# Side-chain swaps in a minibinder against ribosomal-protein-alanine N-acetyltransferase

The target was ribosomal-protein-alanine N-acetyltransferase from Hyphomicrobiales.

Target sequence: MSPLFASRPPVCRPLSVADADAAAAIHAEGFARGWPAGDLESLILDASVVADGCFSAGWLGGLVGFALSRAAGDEAEILSICVRRSEQGRGVGAALLGRHLARVGQRGARQLFLEVEEGNAAAIALYRRFGFQDVGRRKSYYHKPGGGVLDALVMRRPLG

Starting binder sequence: MRLSILELRERYFDDAERFAEEVEGVDPEEKRRRLEEYLKRKYGPLWPELRPLFLKVMYGSIAI

Modelled complex:
Amino acid sequence: MSPLFASRPPVCRPLSVADADAAAAIHAEGFARGWPAGDLESLILDASVVADGCFSAGWLGGLVGFALSRAAGDEAEILSICVRRSEQGRGVGAALLGRHLARVGQRGARQLFLEVEEGNAAAIALYRRFGFQDVGRRKSYYHKPGGGVLDALVMRRPLG
Amino acid sequence: MRLSILELRERYFDDAERFAEEVEGVDPEEKRRRLEEYLKRKYGPLWPELRPLFLKVMYGSIAI
């Protein structure tokens, strides 16, 4: 049977304001408190922000992951990168990050920073595959709504 | 005068650390609200540049 009738790989494209509610829903799957949709809207509209989404193929296709980065001068930082829980572990994060890095570099940024929860082994492995290197650690970085506090690994990647 | 992303992050963490000491024992939702109001007042025109970092720290950002 031809691959034409199997599930298609996700299609990545820039986010628009119409995607903000879906992005907020995906964020809320991963965290105790999701980012407000209005904040996602504001970021998508912000000229300094690069916003990318990946969408499932097909007529029922919807947003399955998104990435947001802010570029300021020759620096950029990842603000968020999330994949729908049901789509994790299927290469969506890699596809999204690969496209996103190219887009951030096109804005003229020469380096990209991020923080990641030190226990998030899957994300750390993905970032290392894409050329991010450890440059520091931030104690008590995450102040979760439930009162938990977690350390962050700080990573950096050159661009362009 | 625009600060680098690295400088904004350092200022945020210095402020958040001091703030956490002052609001120890406060309900987590009220801590978030108070920190937001404090940062908005302190940073004024720079607050929009700092808000995404506030969101990252208070809500989380990476799930892949």
């Amino acid at each position: 049977m031809s691959p034409l009738f199997a599930s298609r790989p996700p299609v990545c494209r820039p986010l628009s304001v119409a995607d903000a509610d879906a992005a907020a829903a995906i964020h809320a799957e991963g965290f105790a408190r999701g980012w407000p949709a209005g904040d996602l809207e504001s970021l998508i509209l912000d000229a300094s922000v690069v916003a990318d989404g990946c969408f499932s193929a097909g007529w029922l296709g919807g947003l399955v992951g998104f990435a947001l980065s802010r570029a300021a001068g020759d620096e950029a930082e990842i603000l968020s990168i999330c994949v729908r829980r049901s789509e994790q572990g299927r290469g969506v994060g890699a596809a999204l990050l690969g496209r996103h890095l190219a887009r951030v570099g096109q804005r003229g940024a020469r380096q990209l920073f991020l923080e990641v929860e030190e226990g998030n082994a899957a994300a750390i492995a993905l970032y290392r595959r894409f050329g991010f290197q450890d440059v520091g650690r931030r104690k008590s970085y995450y102040h979760k709504p439930g009162g938990g506090v977690l350390d962050a690994l700080v990573m950096r990647r050159p661009l362009g | 005068m625009r600060l680098s992303i690295l400088e904004l992050r350092e200022r945020y963490f210095d402020d958040a650390e001091r703030f956490a000491e002052e609001v120890e024992g406060v309900d987590p939702e009220e801590k978030r609200r108070r920190l937001e109001e404090y940062l908005k007042r302190k940073y004024g025109p720079l607050w929009p540049e700092l808000r995404p970092l506030f969101l990252k720290v208070m809500y989380g950002s990476i799930a892949i």

None of these binders was made or assayed, and all structures and binding effects are computed predictions.

## S4Y and I62T

After S4Y and I62T, the predicted affinity was about the same. Binder position 4 only grazed target E75 with either side chain. In the binder's strand, I62 had packed against target I81, V116 and Y127. Threonine lost V116 but hydrogen-bonded to Y127, possibly an even trade. The starting design remained the parent sequence.

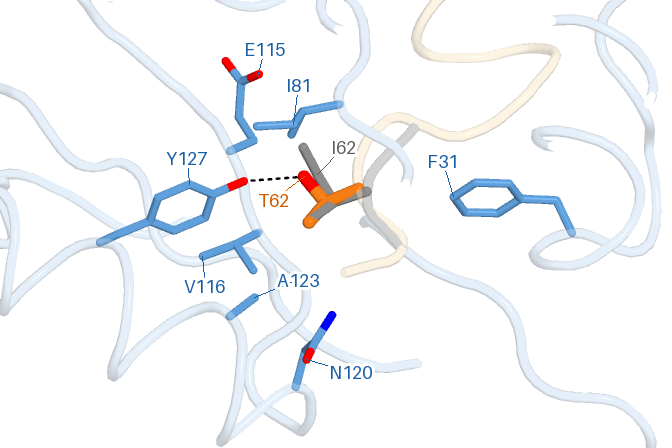
I62T near target I81, V116 and Y127, with the old side chain gray, the new one orange and target residues blue. Here and below, any dashes link polar atoms that lie close in one sampled model; the discussion ignores those that don't recur across predictions.

## R2V

The next swap, R2V, left predicted binding essentially unchanged. This loop arginine had only brushed target A72, and valine made no lasting contact, suggesting that the position contributed little.

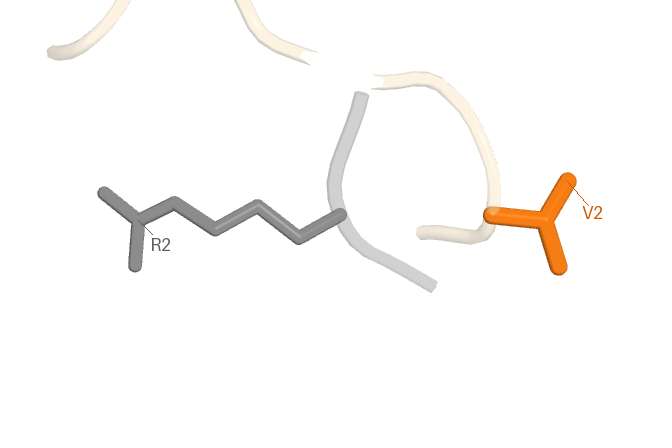
R2V, with the old binder overlaid on the new pose and no target residue close enough to draw.

## Y59F

Once Y59F was introduced, the modelled interaction persisted much as before. In the binder's third helix, Y59 had rested against target R33, W35 and P36. Phenylalanine retained R33 and W35, so the hydroxyl appeared dispensable.

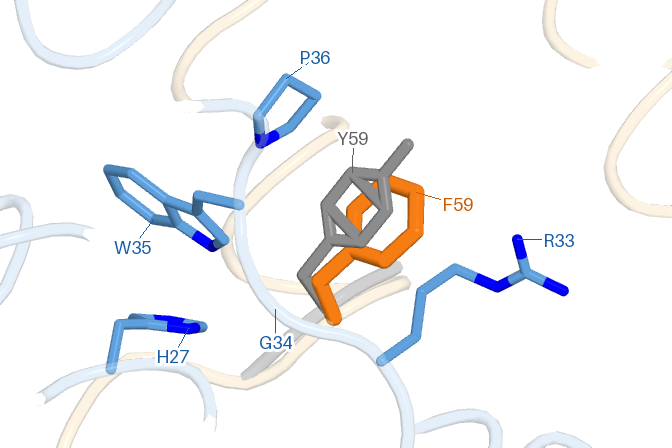
Y59F beside target R33, W35 and P36.

## E49Y

The binding prediction for E49Y was no appreciable change. This third-helix position kept its backbone hydrogen bond to target R70, and the ring added packing against target A72. Meanwhile, binder I5 lost A72 and binder E29 lost its salt bridge to target R33. The swap was not kept.

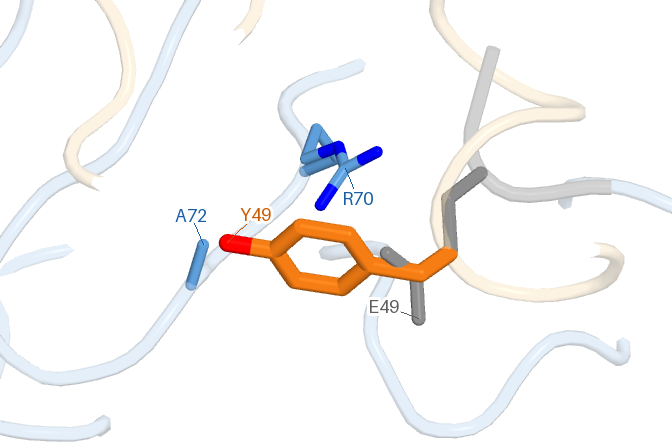
E49Y beside target R70 and A72.

## R9K and L53G

After R9K and L53G, the predicted affinity was lower. In the binder's first helix, R9 had formed salt bridges with target E77 and E115, whereas binder L53 had no steady target contact. The variant could not be placed reliably. Lysine may have bridged the acids less well, or glycine may have destabilized the third helix.

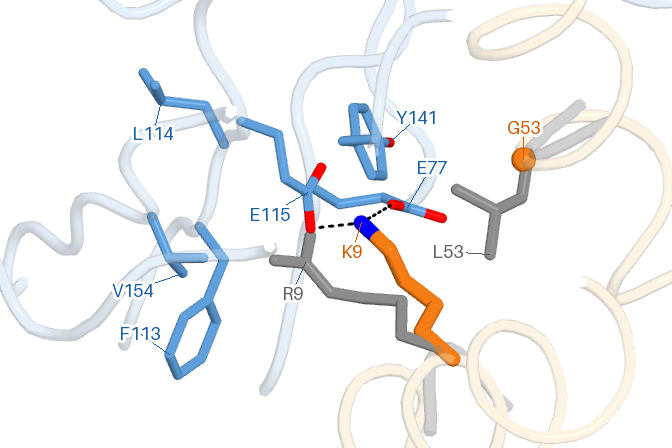
R9K and L53G, with target E77, F113 and E115.

## R9N and G60L

The pairing of R9N with G60L hurt predicted binding. Asparagine replaced the arginine's salt bridges with a hydrogen bond to target E77. The binder's loop residue G60 had made backbone hydrogen bonds to target H27 and W35; leucine instead lay against target F31, Y141 and Y142. Either loss of polar contacts could have been responsible.

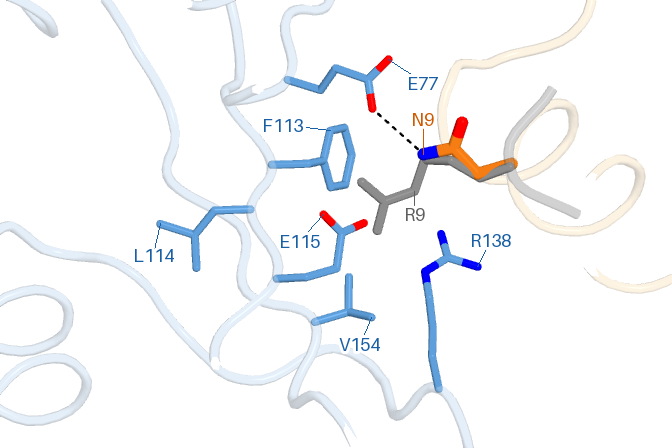
R9N near target E77, E115 and R138.

## R51F and K56A

Once R51F and K56A were introduced, the modelled interaction weakened, and no dependable pose emerged. Binder R51 had paired with target D39, and binder K56 with target E77 and E115. Removing both positive charges from the third helix probably left it poorly matched to this acidic surface.

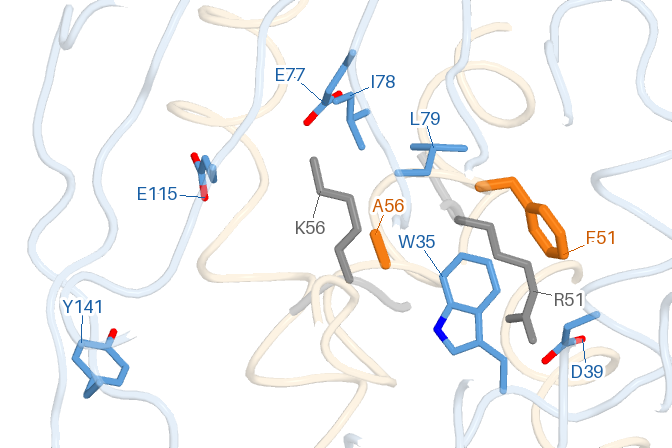
R51F and K56A, with target D39, E77 and E115.

## F13A and I62P

The binding prediction for F13A with I62P was a loss, and the pose shifted. In the first helix, alanine kept target R138 but lost Y141. Proline touched target S80 in place of I81, V116 and Y127. Lacking a backbone NH, it may have distorted the binder's strand, although its effect was not isolated.

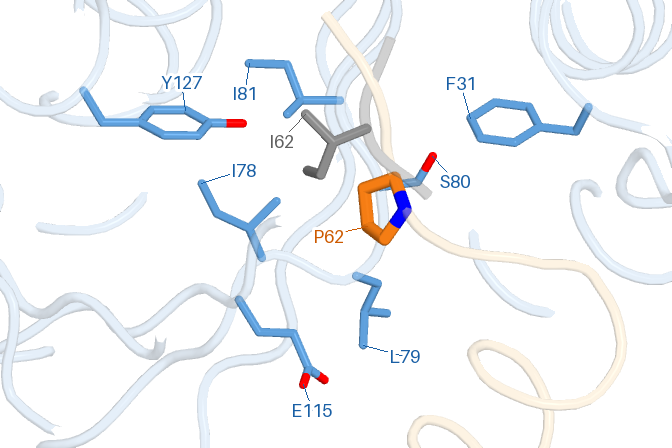
I62P near target S80, I81 and Y127.

## Y59W

After Y59W, the computed affinity was about the same. The larger ring retained target R33, W35 and P36 and added G34. The site thus seemed to accept tyrosine, phenylalanine or tryptophan without rewarding extra bulk.

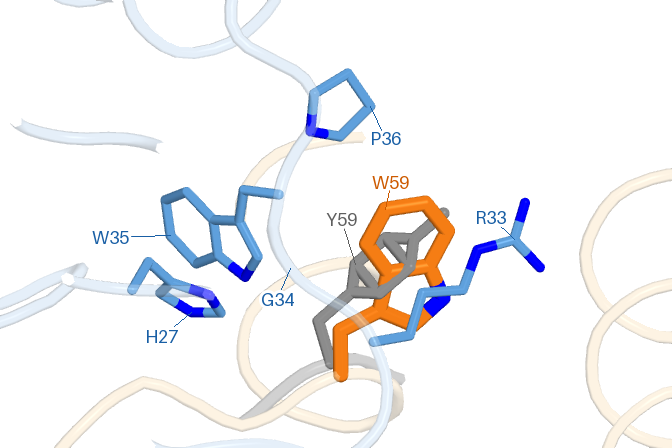
Y59W beside target R33, G34, W35 and P36.

## K56W

The single swap K56W hurt predicted binding severely, leaving the binder's placement uncertain. Besides its salt bridges to target E77 and E115, the lysine had hydrogen-bonded to the backbone of target I78 and packed against L79. A bulky, neutral ring presumably could not replace that slender, charged side chain.

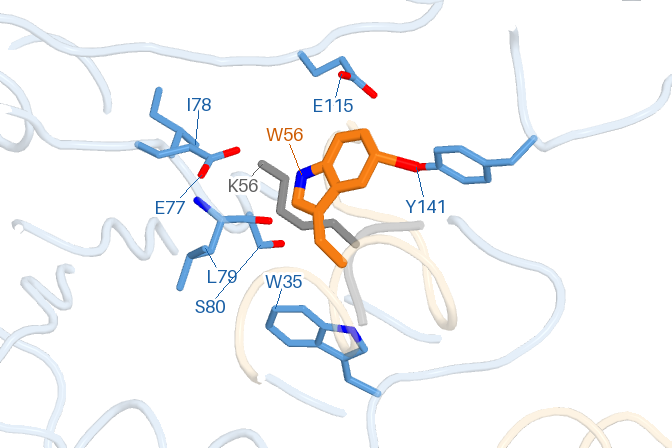
K56W among target E77, I78, L79 and E115.

## R9N and S61G

Once R9N and S61G were introduced, the modelled interaction strengthened. Binder N9 again hydrogen-bonded to target E77. In the strand, G61 gave up serine's packing against target S80 but preserved the backbone bonds to S80 and I81. Binder R32 also gained a salt bridge to target D39. Glycine may have eased the strand pairing, though neither swap was tested alone. This variant became the parent sequence.

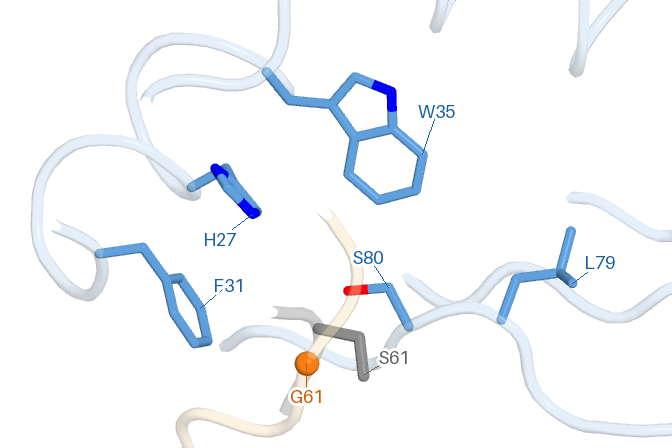
S61G near target W35, L79 and S80.

## S4Y and K56T

The binding prediction for S4Y with K56T was a large loss, with no trustworthy pose. Threonine, short and uncharged, could not reproduce the lysine's salt bridges to target E77 and E115. Since the peripheral S4Y had appeared tolerable earlier, K56T was the likelier cause.

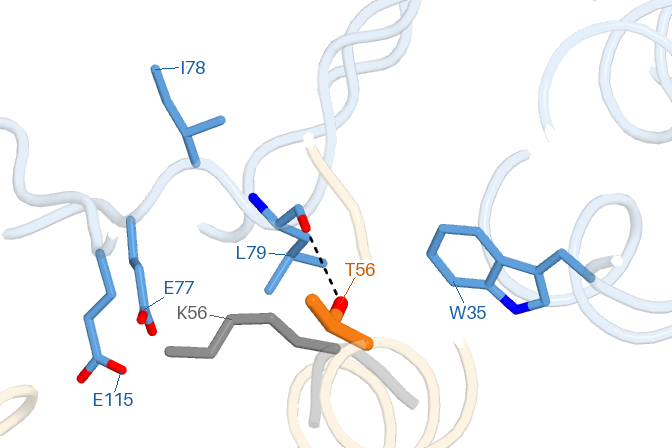
K56T among target E77, L79 and E115.

## F13R and G60P

After F13R and G60P, the predicted affinity was far lower, and the complex could not be modelled with confidence. Binder F13 had packed against target R138 and H143, while G60 skimmed target residues including F31 and W35. Arginine may have repelled R138, or proline may have constrained the loop leading into the binder's strand.

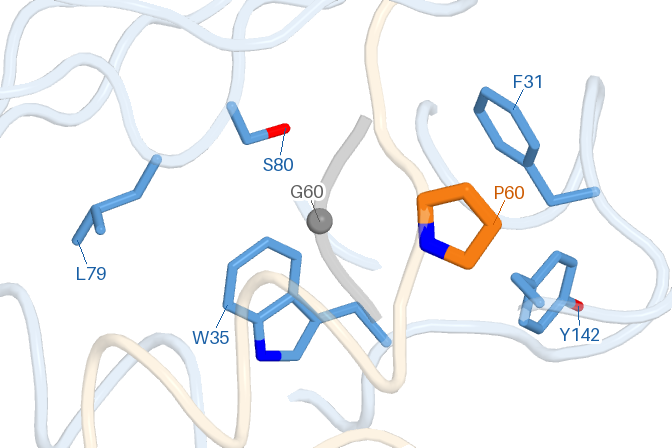
G60P near target F31, W35 and Y142.

## L6Q and V57D

Taken together, L6Q and V57D made little difference to predicted binding. In the first helix, Q6 kept leucine's contact with target F113 and added a backbone hydrogen bond to E75. In the third helix, position 57 moved from target H143 to Y142. The polar pair seemed tolerated but was not carried forward.

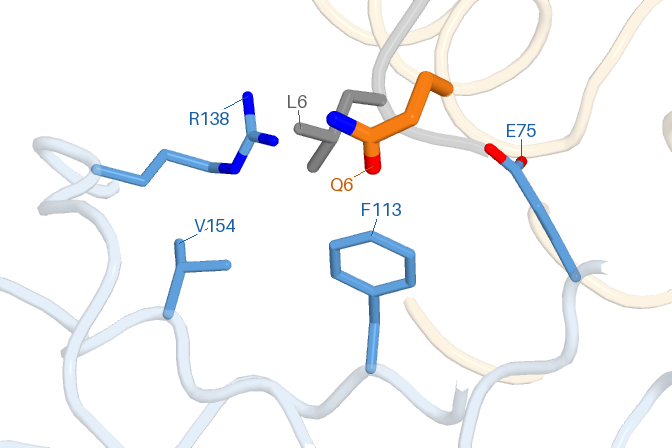
L6Q beside target E75 and F113.

## F13H

Once F13H was introduced, the modelled interaction remained about as strong. Histidine preserved the packing against target R138 and lost that against H143, suggesting that a smaller, more polar ring sufficed. The parent sequence was unchanged.

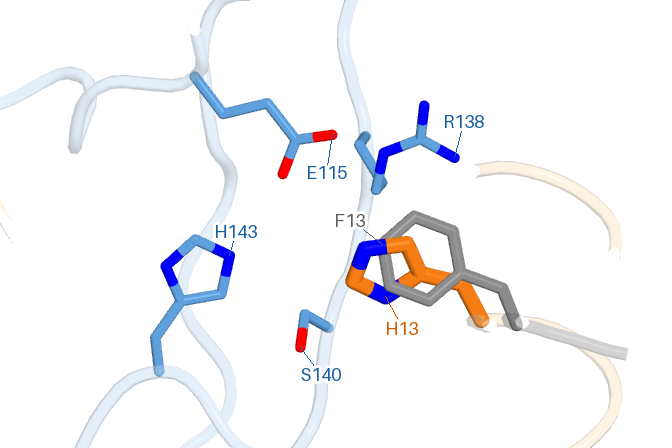
F13H near target R138 and H143.

## F13H and I62T

The binding prediction for F13H with I62T was a gain. Binder H13 lay against target R138 and Y141. Binder T62 lost isoleucine's packing against target I81, retained N120, A123 and Y127, and added a hydrogen bond to Y127, whose hydroxyl offers a polar partner. Since F13H alone had been predicted neutral, threonine appeared to make the difference here, although it had brought no computed gain alongside S4Y. Both swaps entered the parent sequence.

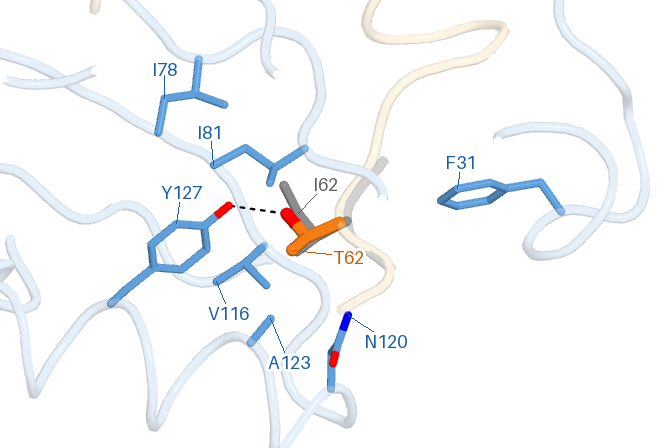
I62T among target I81, N120, A123 and Y127.

## H13F and G61S

After the reversions H13F and G61S, the predicted affinity was lower. Phenylalanine contacted target R138 and Y141 just as histidine had. Serine, however, lost the backbone pairing that binder G61 had made with target L79. This hinted that glycine suited the strand better, without excluding a role for position 13.

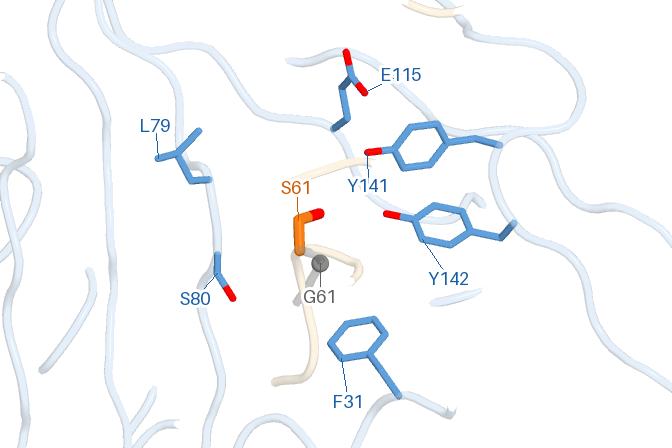
G61S near target F31, L79 and S80.

## G60P

On its own, G60P greatly impaired predicted binding. Glycine's glancing contacts with target F31, W35, L79 and S80 gave way to packing against Y142, and binder M58 lost its backbone bond to target R33. Other contacts formed, but the loop probably needed glycine's flexibility or small size, consistent with the earlier variant containing G60L.

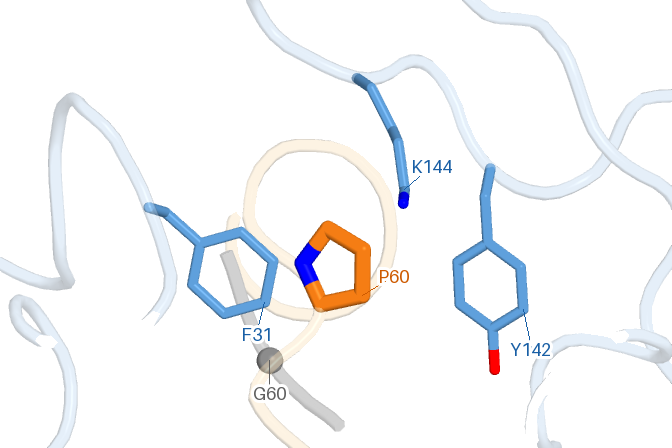
G60P near target F31, Y142 and K144, with the old binder overlaid on the new pose.

## E49Y in the updated parent sequence

Once E49Y was introduced into this background, the modelled interaction strengthened greatly, and the swap was kept. Glutamate had only grazed target R70, whereas Y49 made a backbone hydrogen bond to it and packed against A72. Binder E24 gained a salt bridge to target R33, and binder P28 reached target P36. Tyrosine had made the same local contacts earlier without predicted benefit, so these alone did not explain the gain.

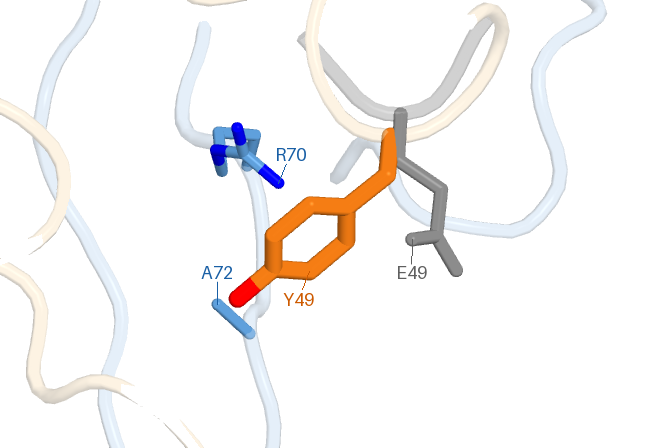
E49Y with target R70 and A72.

## The resulting design

The best design carried R9N, F13H, E49Y, S61G and I62T. It had a confidently modelled interface and was predicted to bind far better than the starting binder.

Final sequence: MRLSILELNERYHDDAERFAEEVEGVDPEEKRRRLEEYLKRKYGPLWPYLRPLFLKVMYGGTAI

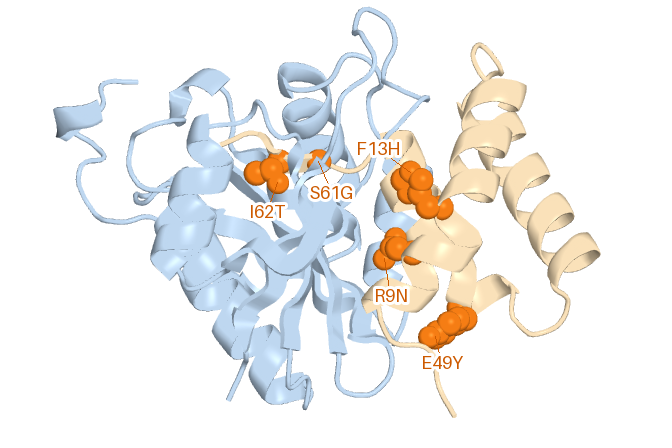
The final complex, with the target pale blue, the binder pale orange and the changed side chains as orange spheres.

The predictions favored a binder that paired a short strand with the target's backbone at L79, I81 and V83 and brought positive charge to its acidic residues. Binder K56, facing target E77 and E115, was the clearest charged anchor, while binder R51 paired with target D39. Hydrophobic binder residues supplied packing: I5 and L6 against target F113, L55 against W35 and L43, and I64 against V83 and L126.

The preferred binder had glycine at positions 60 and 61, threonine at 62 to hydrogen-bond with target Y127, and rings at 13 and 59 against target R138 and W35, respectively. Asparagine at 9 maintained a link to target E77, and tyrosine at 49 was favored only after the other swaps were present. The predictions argued against replacing K56, putting proline at 60 and, less certainly, placing leucine at 60 or proline at 62.